# Minibinder design against an IS21 family transposase from Bacillales

Target sequence: MEVVKDSHAVDVHCLILSMPYSNRKAAVALPAENQECFLTGLKRLFEEIGGVPQQLRIDNLPAAVAKVRTTKEEAIYTDAFQQFVAHYGFQVQSCNPYSGNEKGSVENKVGYVRYNFLVPSPLMNDFESLNRRLASSLRDDMERIHYEKKVRIKDLVVEEQKHLLRLPEEDFPVFREELLKVNKYGEVTIDQTKILVPAGSRHGQVRAILKWDDMKIISRHGEILYEEKRPYMMTK

Starting binder: MDYTEAELERILERLRSNDDISPEELRAIYRALFFAYARVMRAYIETGGRIPEVRRLFELYSEIYDVILEKLKEKGEPFDFN

Computed backbone of the complex, before any changes:
């Protein structure tokens, strides 16, 4: 990641998809490690490679795991992740070291990027620009010769793509929902942040619909009470 | 697969009148309606809630989802997003 000395530092969570057969990588930068960011990122990674690996190992990604069981028991995955897996049709895998062209792995890396701006810019625009640069760079990286197989990575990708599952025709709608109590001041709490909901004191309970870039607060009858682009706090 | 207003009304009535629906079945209903709910939500937002049929469908989905999430929470098995 590039560091720019004259700007504010922003922590970046990168999901990196590695395809072991070709050694290609795809990456998406996200502002947080929450579930809506994780699933949006994974969906974008599948779109970038043009398909879904038949098996996917998921490393260092607590947003997918509801509870890790000890010893040889399989992890319990969140309801949202299970639904996502069923839609795309891949298997979540523990270690299987020898099959290359039908498998991928995804991991989260934390880094930071300084922007070449002297004032804070909208966070969502910064991530879209960063992701365009990441995608371009990683596509160009496929022109390299595979260190062991001695052909271009992009040529190995042609064979690898034959083993990808097709992307489903219906897009997976990524969002998180929370039932929230409204306090006496008309406020709700989302991710430890208080949000004032217009006319919120008339509602004892509301529901938040949280996308990676968007937040809606709705009444029990579906009326949209409040909308905002998702604010993500800057970290050092 | 889309649901009619009458079908959604029947689902909501069943959810409200029956405290014995298992968490497994509540989750199954949640999943079964998920894509239709998302499509109606998108249409409701894009039309600003101004189309009465779309508004009514979204209201029904919203009520169904509120009840499902609330019942799962009451049973000690909240729907797991986190």
């Amino acid at each position: 990641m590039e560091v720019v000395k004259d700007s504010h530092a922003v922590d970046v969570h990168c999901l990196i998809l590695s395809m072991p057969y070709s050694n290609r990588k795809a990456a998406v930068a996200l502002p947080a490690e929450n579930q809506e960011c994780f699933l949006t990122g994974l969906k974008r990674l599948f779109e970038e490679i043009g398909g879904v690996p038949q098996q996917l190992r998921i490393d260092n990604l607590p947003a997918a795991v509801a509870k890790v069981r000890t010893t040889k028991e399989e992890a319990i995955y969140t309801d949202a992740f299970q639904q996502f897996v069923a839609h795309y049709g891949f298997q979540v895998q523990s270690c299987n070291p020898y099959s290359g062209n039908e498998k991928g792995s995804v991991e989260n890396k934390v880094g930071y990027v300084r922007y070449n701006f002297l004032v804070p810019s909208p966070l969502m625009n910064d991530f879209e620009s960063l992701n365009r640069r990441l995608a371009s760079s990683l596509r160009d990286d496929m022109e390299r010769i595979h260190y062991e197989k001695k052909v271009r990575i992009k040529d190995l990708v042609v064979e690898e793509q034959k083993h990808l599952l097709r992307l489903p025709e219906e897009d997976f709608p990524v969002f998180r929902e929370e039932l929230l109590k409204v306090n006496k001041y008309g406020e709700v709490t989302i991710d430890q942040t208080k949000i004032l909901v217009p006319a919120g004191s008339r509602h004892g309970q509301v529901r938040a619909i949280l996308k990676w870039d968007d937040m809606k607060i709705i009444s029990r009858h579906g009326e949209i009470l409040y909308e905002e682009k998702r604010p993500y706090m800057m970290t050092k | 697969m889309d649901y009619t207003e009458a079908e959604l009304e029947r689902i909501l009535e069943r959810l409200r009148s029956n405290d014995d629906i298992s968490p497994e079945e509540l989750r199954a209903i949640y999943r079964a309606l998920f894509f239709a709910y998302a499509r109606v939500m998108r249409a409701y937002i894009e039309t600003g809630g101004r189309i009465p049929e779309v508004r009514r469908l979204f209201e029904l989905y919203s009520e169904i989802y509120d009840v499902i999430l609330e019942k799962l929470k009451e049973k000690g098995e909240p729907f797991d997003f986190n």

All structures and binding effects here are computed predictions, not measurements.

## 1. F58S/E70P

When F58S/E70P is modeled, the complex is greatly destabilized and no reliable placement emerges. In the starting binder's third helix, F58 rests against target G222 and E70 forms a salt bridge with target R220. Serine gives up the ring, while proline removes the charge and may distort the helix. Either could be responsible.

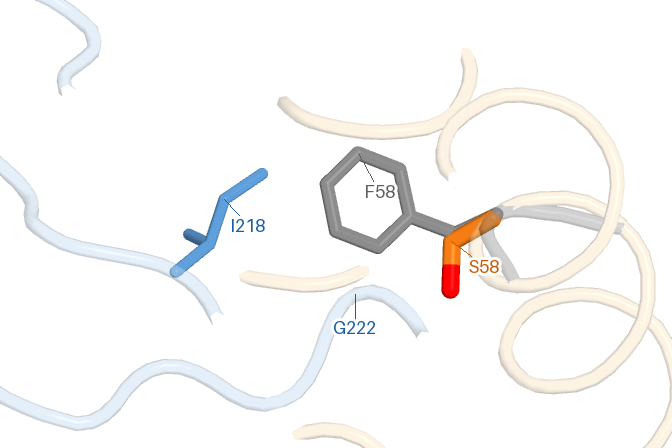
F58S near target I218 and G222, overlaid on the earlier pose, with the old side chain gray, the new one orange and target residues blue. Each close-up shows one of several predicted models, with close polar atoms joined by dashes; the text follows the consensus of the predictions, so the two can differ.

## 2. F35Y/Y37W

F35Y/Y37W renders the binder less sticky toward the target in the prediction. Both positions lie in helix 2. Binder Y35 keeps phenylalanine's contacts with target H87, E170, F172 and P173 and adds a hydrogen bond to H87. Binder W37 still hydrogen-bonds to target E177 but loses tyrosine's packing on F175 and bond to R207, which may outweigh that gain.

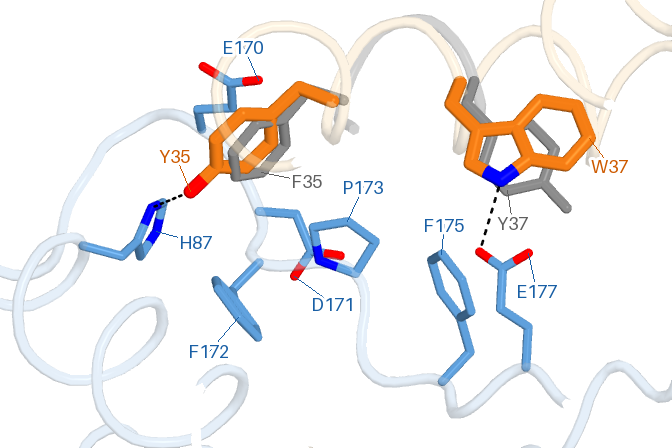
F35Y/Y37W beside target H87, F172, P173, F175 and E177.

## 3. F35E/F79L

If the binder carries F35E/F79L, it is expected to bind far less strongly, with no dependable pose. Glutamate brings a negative charge to a largely nonpolar patch beside target E170, a likely mismatch. Leucine also replaces the ring that the binder's tail lays against target D79.

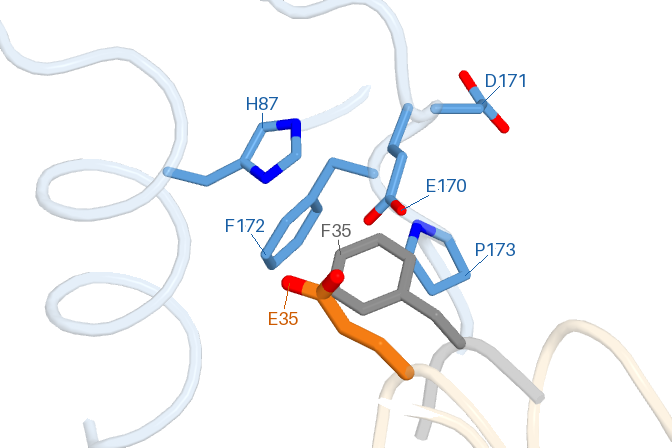
F35E near target H87, E170, F172 and P173.

## 4. R27D/F35L

When R27D/F35L is introduced into the running best, predicted binding declines sharply and the placement becomes uncertain. Binder R27, in helix 2, forms a salt bridge with target D79, which aspartate would probably repel. Leucine also offers less surface than binder F35, and the two effects are not separated here.

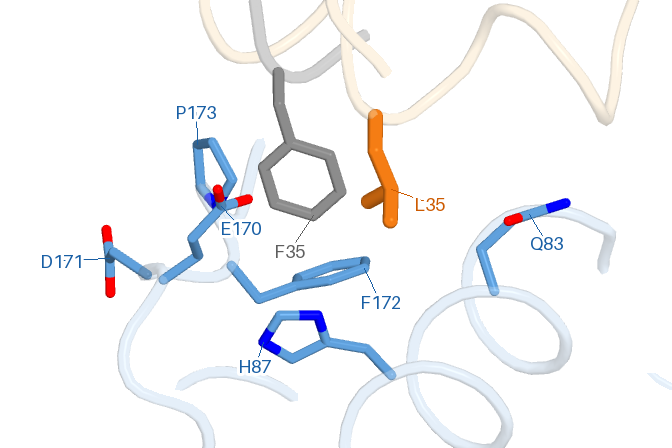
F35L near target Q83, H87, F172 and P173.

## 5. Y37L/Y44E

With Y37L/Y44E, computed binding deteriorates greatly relative to the running best, leaving no trustworthy pose. Leucine cannot make binder Y37's hydrogen bonds to target E177 and R207. Farther along helix 2, glutamate replaces a ring that lies against hydrophobic target I224. Both changes plausibly hurt.

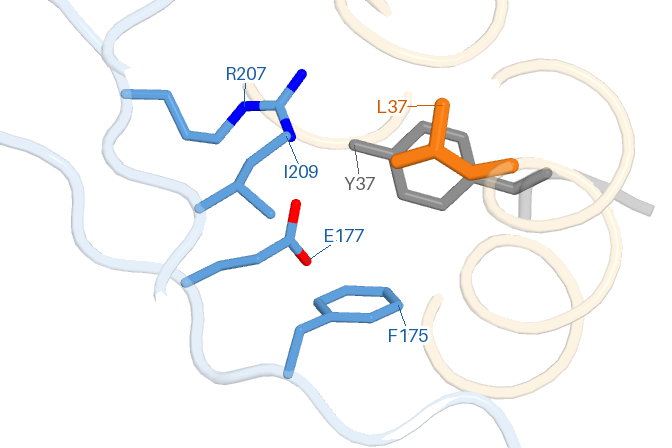
Y37L overlaid on the earlier pose, near target F175, E177 and R207.

## 6. F35L/E70V

F35L/E70V has little effect on predicted binding. Binder L35 retains target E170 and P173 but no longer reaches H87 or F172. Binder V70 trades the salt bridge with target R220 for packing on L179. Neither original side chain seems indispensable, which points toward R27D in variant 4, although V70 could be compensating here. The starting binder remains the running best.

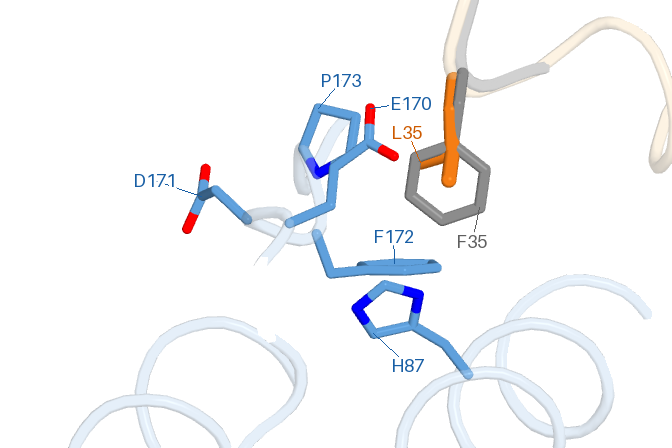
F35L beside target H87, E170, F172 and P173.

## 7. R31V/F35Y/F81M

When R31V/F35Y/F81M is modeled, the complex is strongly destabilized. Binder V31 settles against target Q83, which arginine only grazed. Binder Y35 again hydrogen-bonds to target H87 but loses E170, and M81 in the tail largely gives up phenylalanine's contact with target R176. As in variant 2, binder positions 37 and 62 lose their bonds to target R207. These changes do not clearly explain so large a drop.

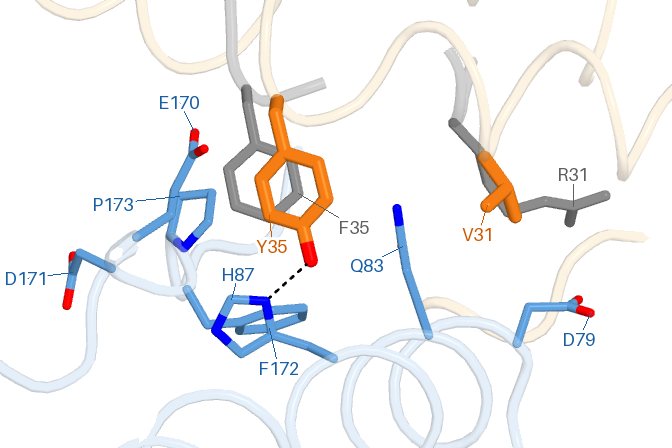
R31V/F35Y near target D79, Q83, H87 and P173.

## 8. F34E/Y37Q/S62D

F34E/Y37Q/S62D renders the binder much less sticky in the model, which finds no convincing pose. Binder F34, in helix 2, nestles among target Q83, F172, P173 and F175, where burying a charge is probably costly. Glutamine removes the binder's Y37 ring as well. Aspartate could in principle pair with target R207, the hydrogen-bond partner of binder S62, but any benefit is hidden.

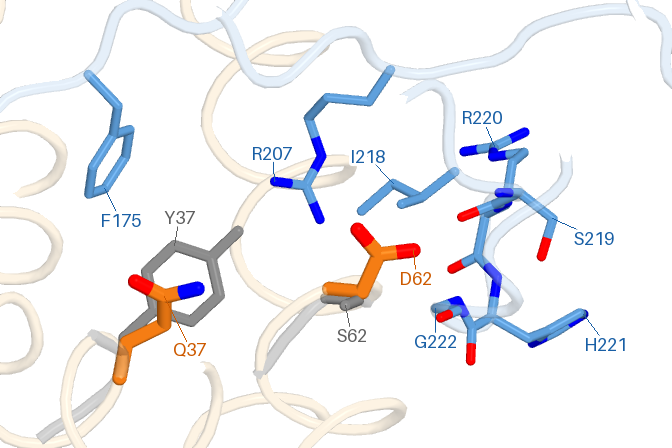
Y37Q/S62D overlaid on the earlier pose, near target F175, R207 and R220.

## 9. I45L/F81G

If the binder carries I45L/F81G, it is predicted to bind more strongly, and this variant becomes the running best. Binder L45, in helix 2, leans on target K216 as isoleucine did. Binder G81 gives up target R176 and only brushes Q35 and A80. Elsewhere, binder Y44 gains target I218, while Y37 loses target F175 and R207, and F58 leaves target G222. The contacts give no clear reason, though leucine's helix preference or a more flexible tail may help.

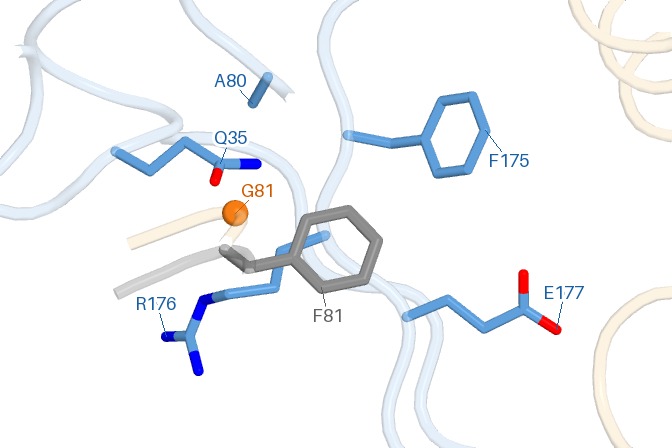
F81G near target Q35, A80 and R176.

## 10. E59K/E63D

When E59K/E63D is introduced into the running best, modeled binding holds roughly steady, and neither substitution is kept. Both helix 3 glutamates only skim the target's R220–G222 loop. Binder K59 also just skims it and D63 makes no lasting contact, so little seems gained or lost.

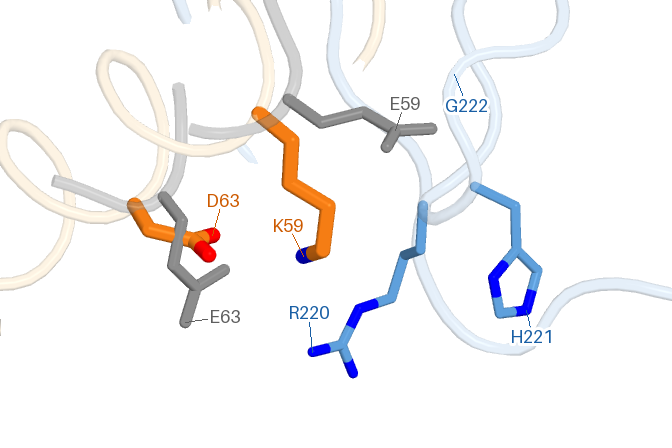
E59K/E63D near target R220, H221 and G222.

## 11. R39L/E59D

With R39L/E59D, predicted binding deteriorates relative to the running best. Binder R39, in helix 2, forms a salt bridge with target E170, whereas neither L39 nor D59 keeps a stable contact. Binder Y44 also loses target I218. Since E59 contributes little contact, the broken salt bridge is the likelier cause.

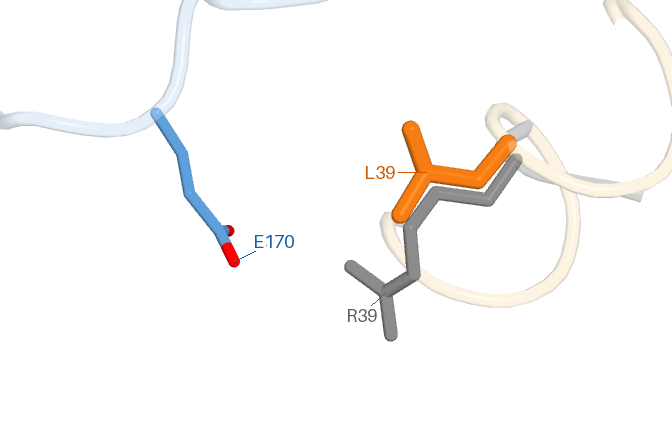
R39L near target E170.

## 12. F34M/Y37S/F58Y

F34M/Y37S/F58Y greatly weakens computed binding, and no pose is reliable. Methionine lacks binder F34's flat ring, and serine is probably too short to replace Y37 at target E177. Binder F58, which now lies against target I209 and I218, acquires a hydroxyl that may suit them poorly. No single substitution can be blamed.

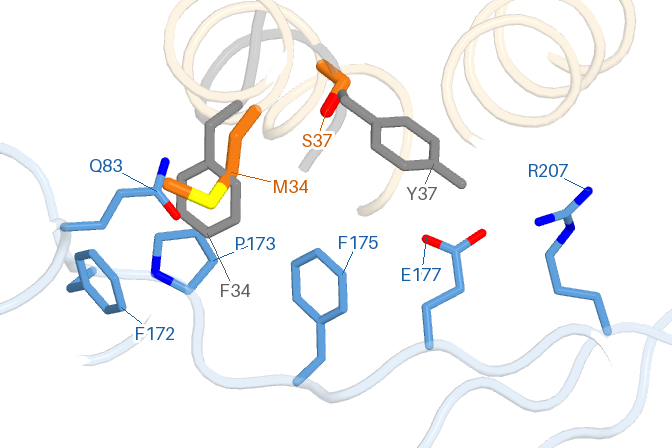
F34M/Y37S overlaid on the earlier pose, near target F172, P173, F175 and E177.

## 13. Y44F/L69K

When Y44F/L69K is modeled, the complex is stabilized, giving a new running best. Binder F44 keeps tyrosine's packing on target I218, G222 and I224 without its hydrogen bond to the G222 backbone, suggesting that the ring is what matters. In helix 3, binder L69 no longer has a steady partner, while K69 brings a complementary charge near target E177, though with only faint contact. Binder N82 also gains a hydrogen bond to the target F175 backbone.

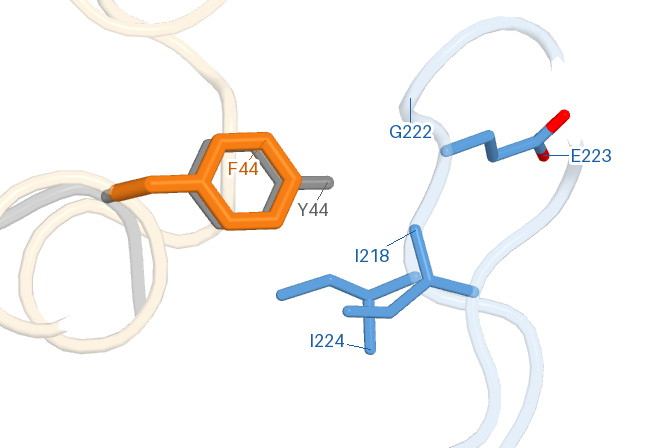
Y44F beside target I218, G222 and I224.

## 14. D80S/G81N

D80S/G81N renders the binder about as sticky as before in the prediction, and is not carried forward. Binder S80 removes aspartate's charge clash with target D79 and adds hydrogen bonding to it. Binder N81 bonds through its backbone to target Q35, which glycine only brushed. However, binder N82 loses target F175, perhaps cancelling these gains.

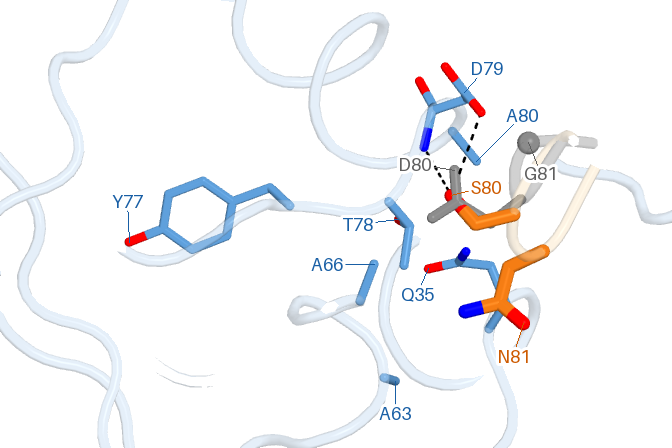
D80S/G81N near target Q35, T78, D79 and A80.

## 15. M41F/G49L

If the binder carries M41F/G49L, it is expected to bind less strongly. Binder M41, in helix 2, spans target F175 and I209, whereas F41 contacts I209 and K211. Binder L49, in a loop, loses glycine's faint contact with target I224. Despite new contacts, including a salt bridge from binder E46 to target K211, binder F34 loses target F175 and F44 loses target I218 and I224. The rigid ring may be displacing its neighbors.

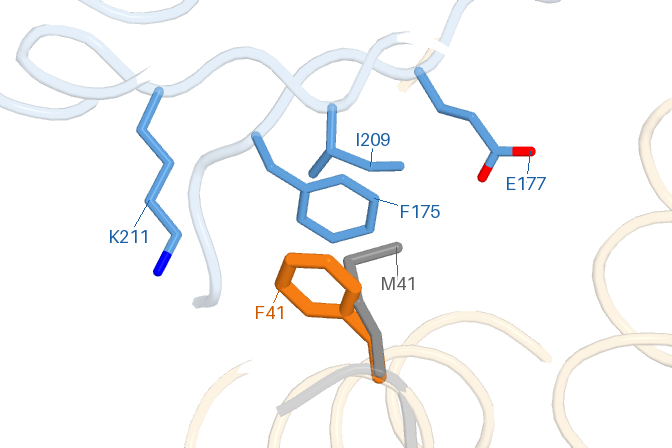
M41F beside target F175, I209 and K211.

## 16. Y30E/E59L/Y65R

When Y30E/E59L/Y65R is introduced into the running best, predicted binding improves, and all three substitutions are kept. Binder position 30 only grazes target Q83 before and after. Binder L59 packs against target H221 and G222, which glutamate merely skimmed. Binder R65 turns tyrosine's faint contact with target E177 into a salt bridge, binder K69 joins it, and Y37 regains target F175. The added packing and charge pairing probably both contribute.

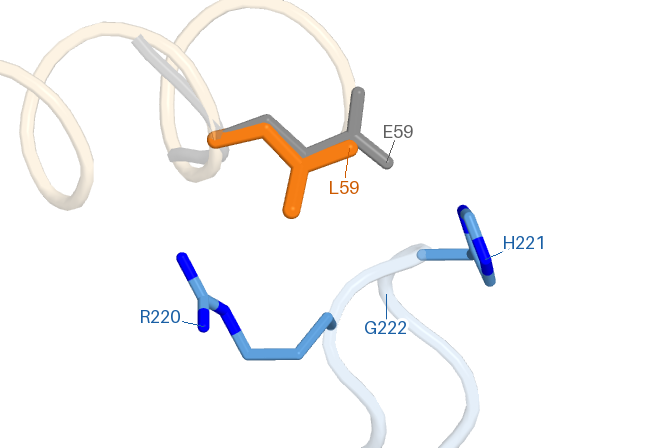
E59L beside target R220, H221 and G222.

## The final design and what the target favors

The best design overall is variant 16, which carries Y30E/Y44F/I45L/E59L/Y65R/L69K/F81G. It has a confidently modeled interface and is predicted to bind far better than the starting binder.

Final sequence: MDYTEAELERILERLRSNDDISPEELRAIERALFFAYARVMRAFLETGGRIPEVRRLFLLYSEIRDVIKEKLKEKGEPFDGN

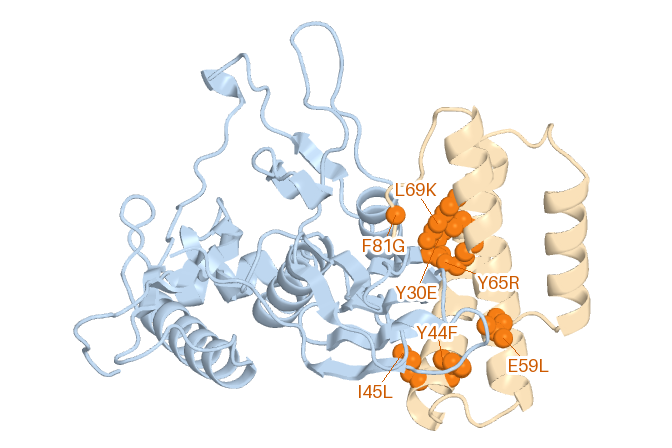
The whole final complex, with the target pale blue, the binder pale orange and side chains that differ from the start as orange spheres.

Every variant combines substitutions, so individual preferences are inferred. The predictions favor a hydrophobic helix 2 face over target F172, P173 and F175, with phenylalanine at binder 34, tyrosine at 37 and flexible methionine at 41. Position 35 favors phenylalanine but can tolerate leucine. Binder F44, F58 and L59 supply nonpolar cover for the target's I218–I224 stretch, with L45 against target K216.

Around this core, the predictions favor complementary charges: binder R27 for target D79, R39 for target E170, R65 and K69 for target E177, and D66 for target R207 and R220. The binder's tail needs no ring at position 81.

The predictions disfavor variants with acidic residues at binder 27, 34, 35 or 44, any tested replacement of Y37 or F58, tyrosine at 35, leucine at 39, phenylalanine at 41, or proline in helix 3.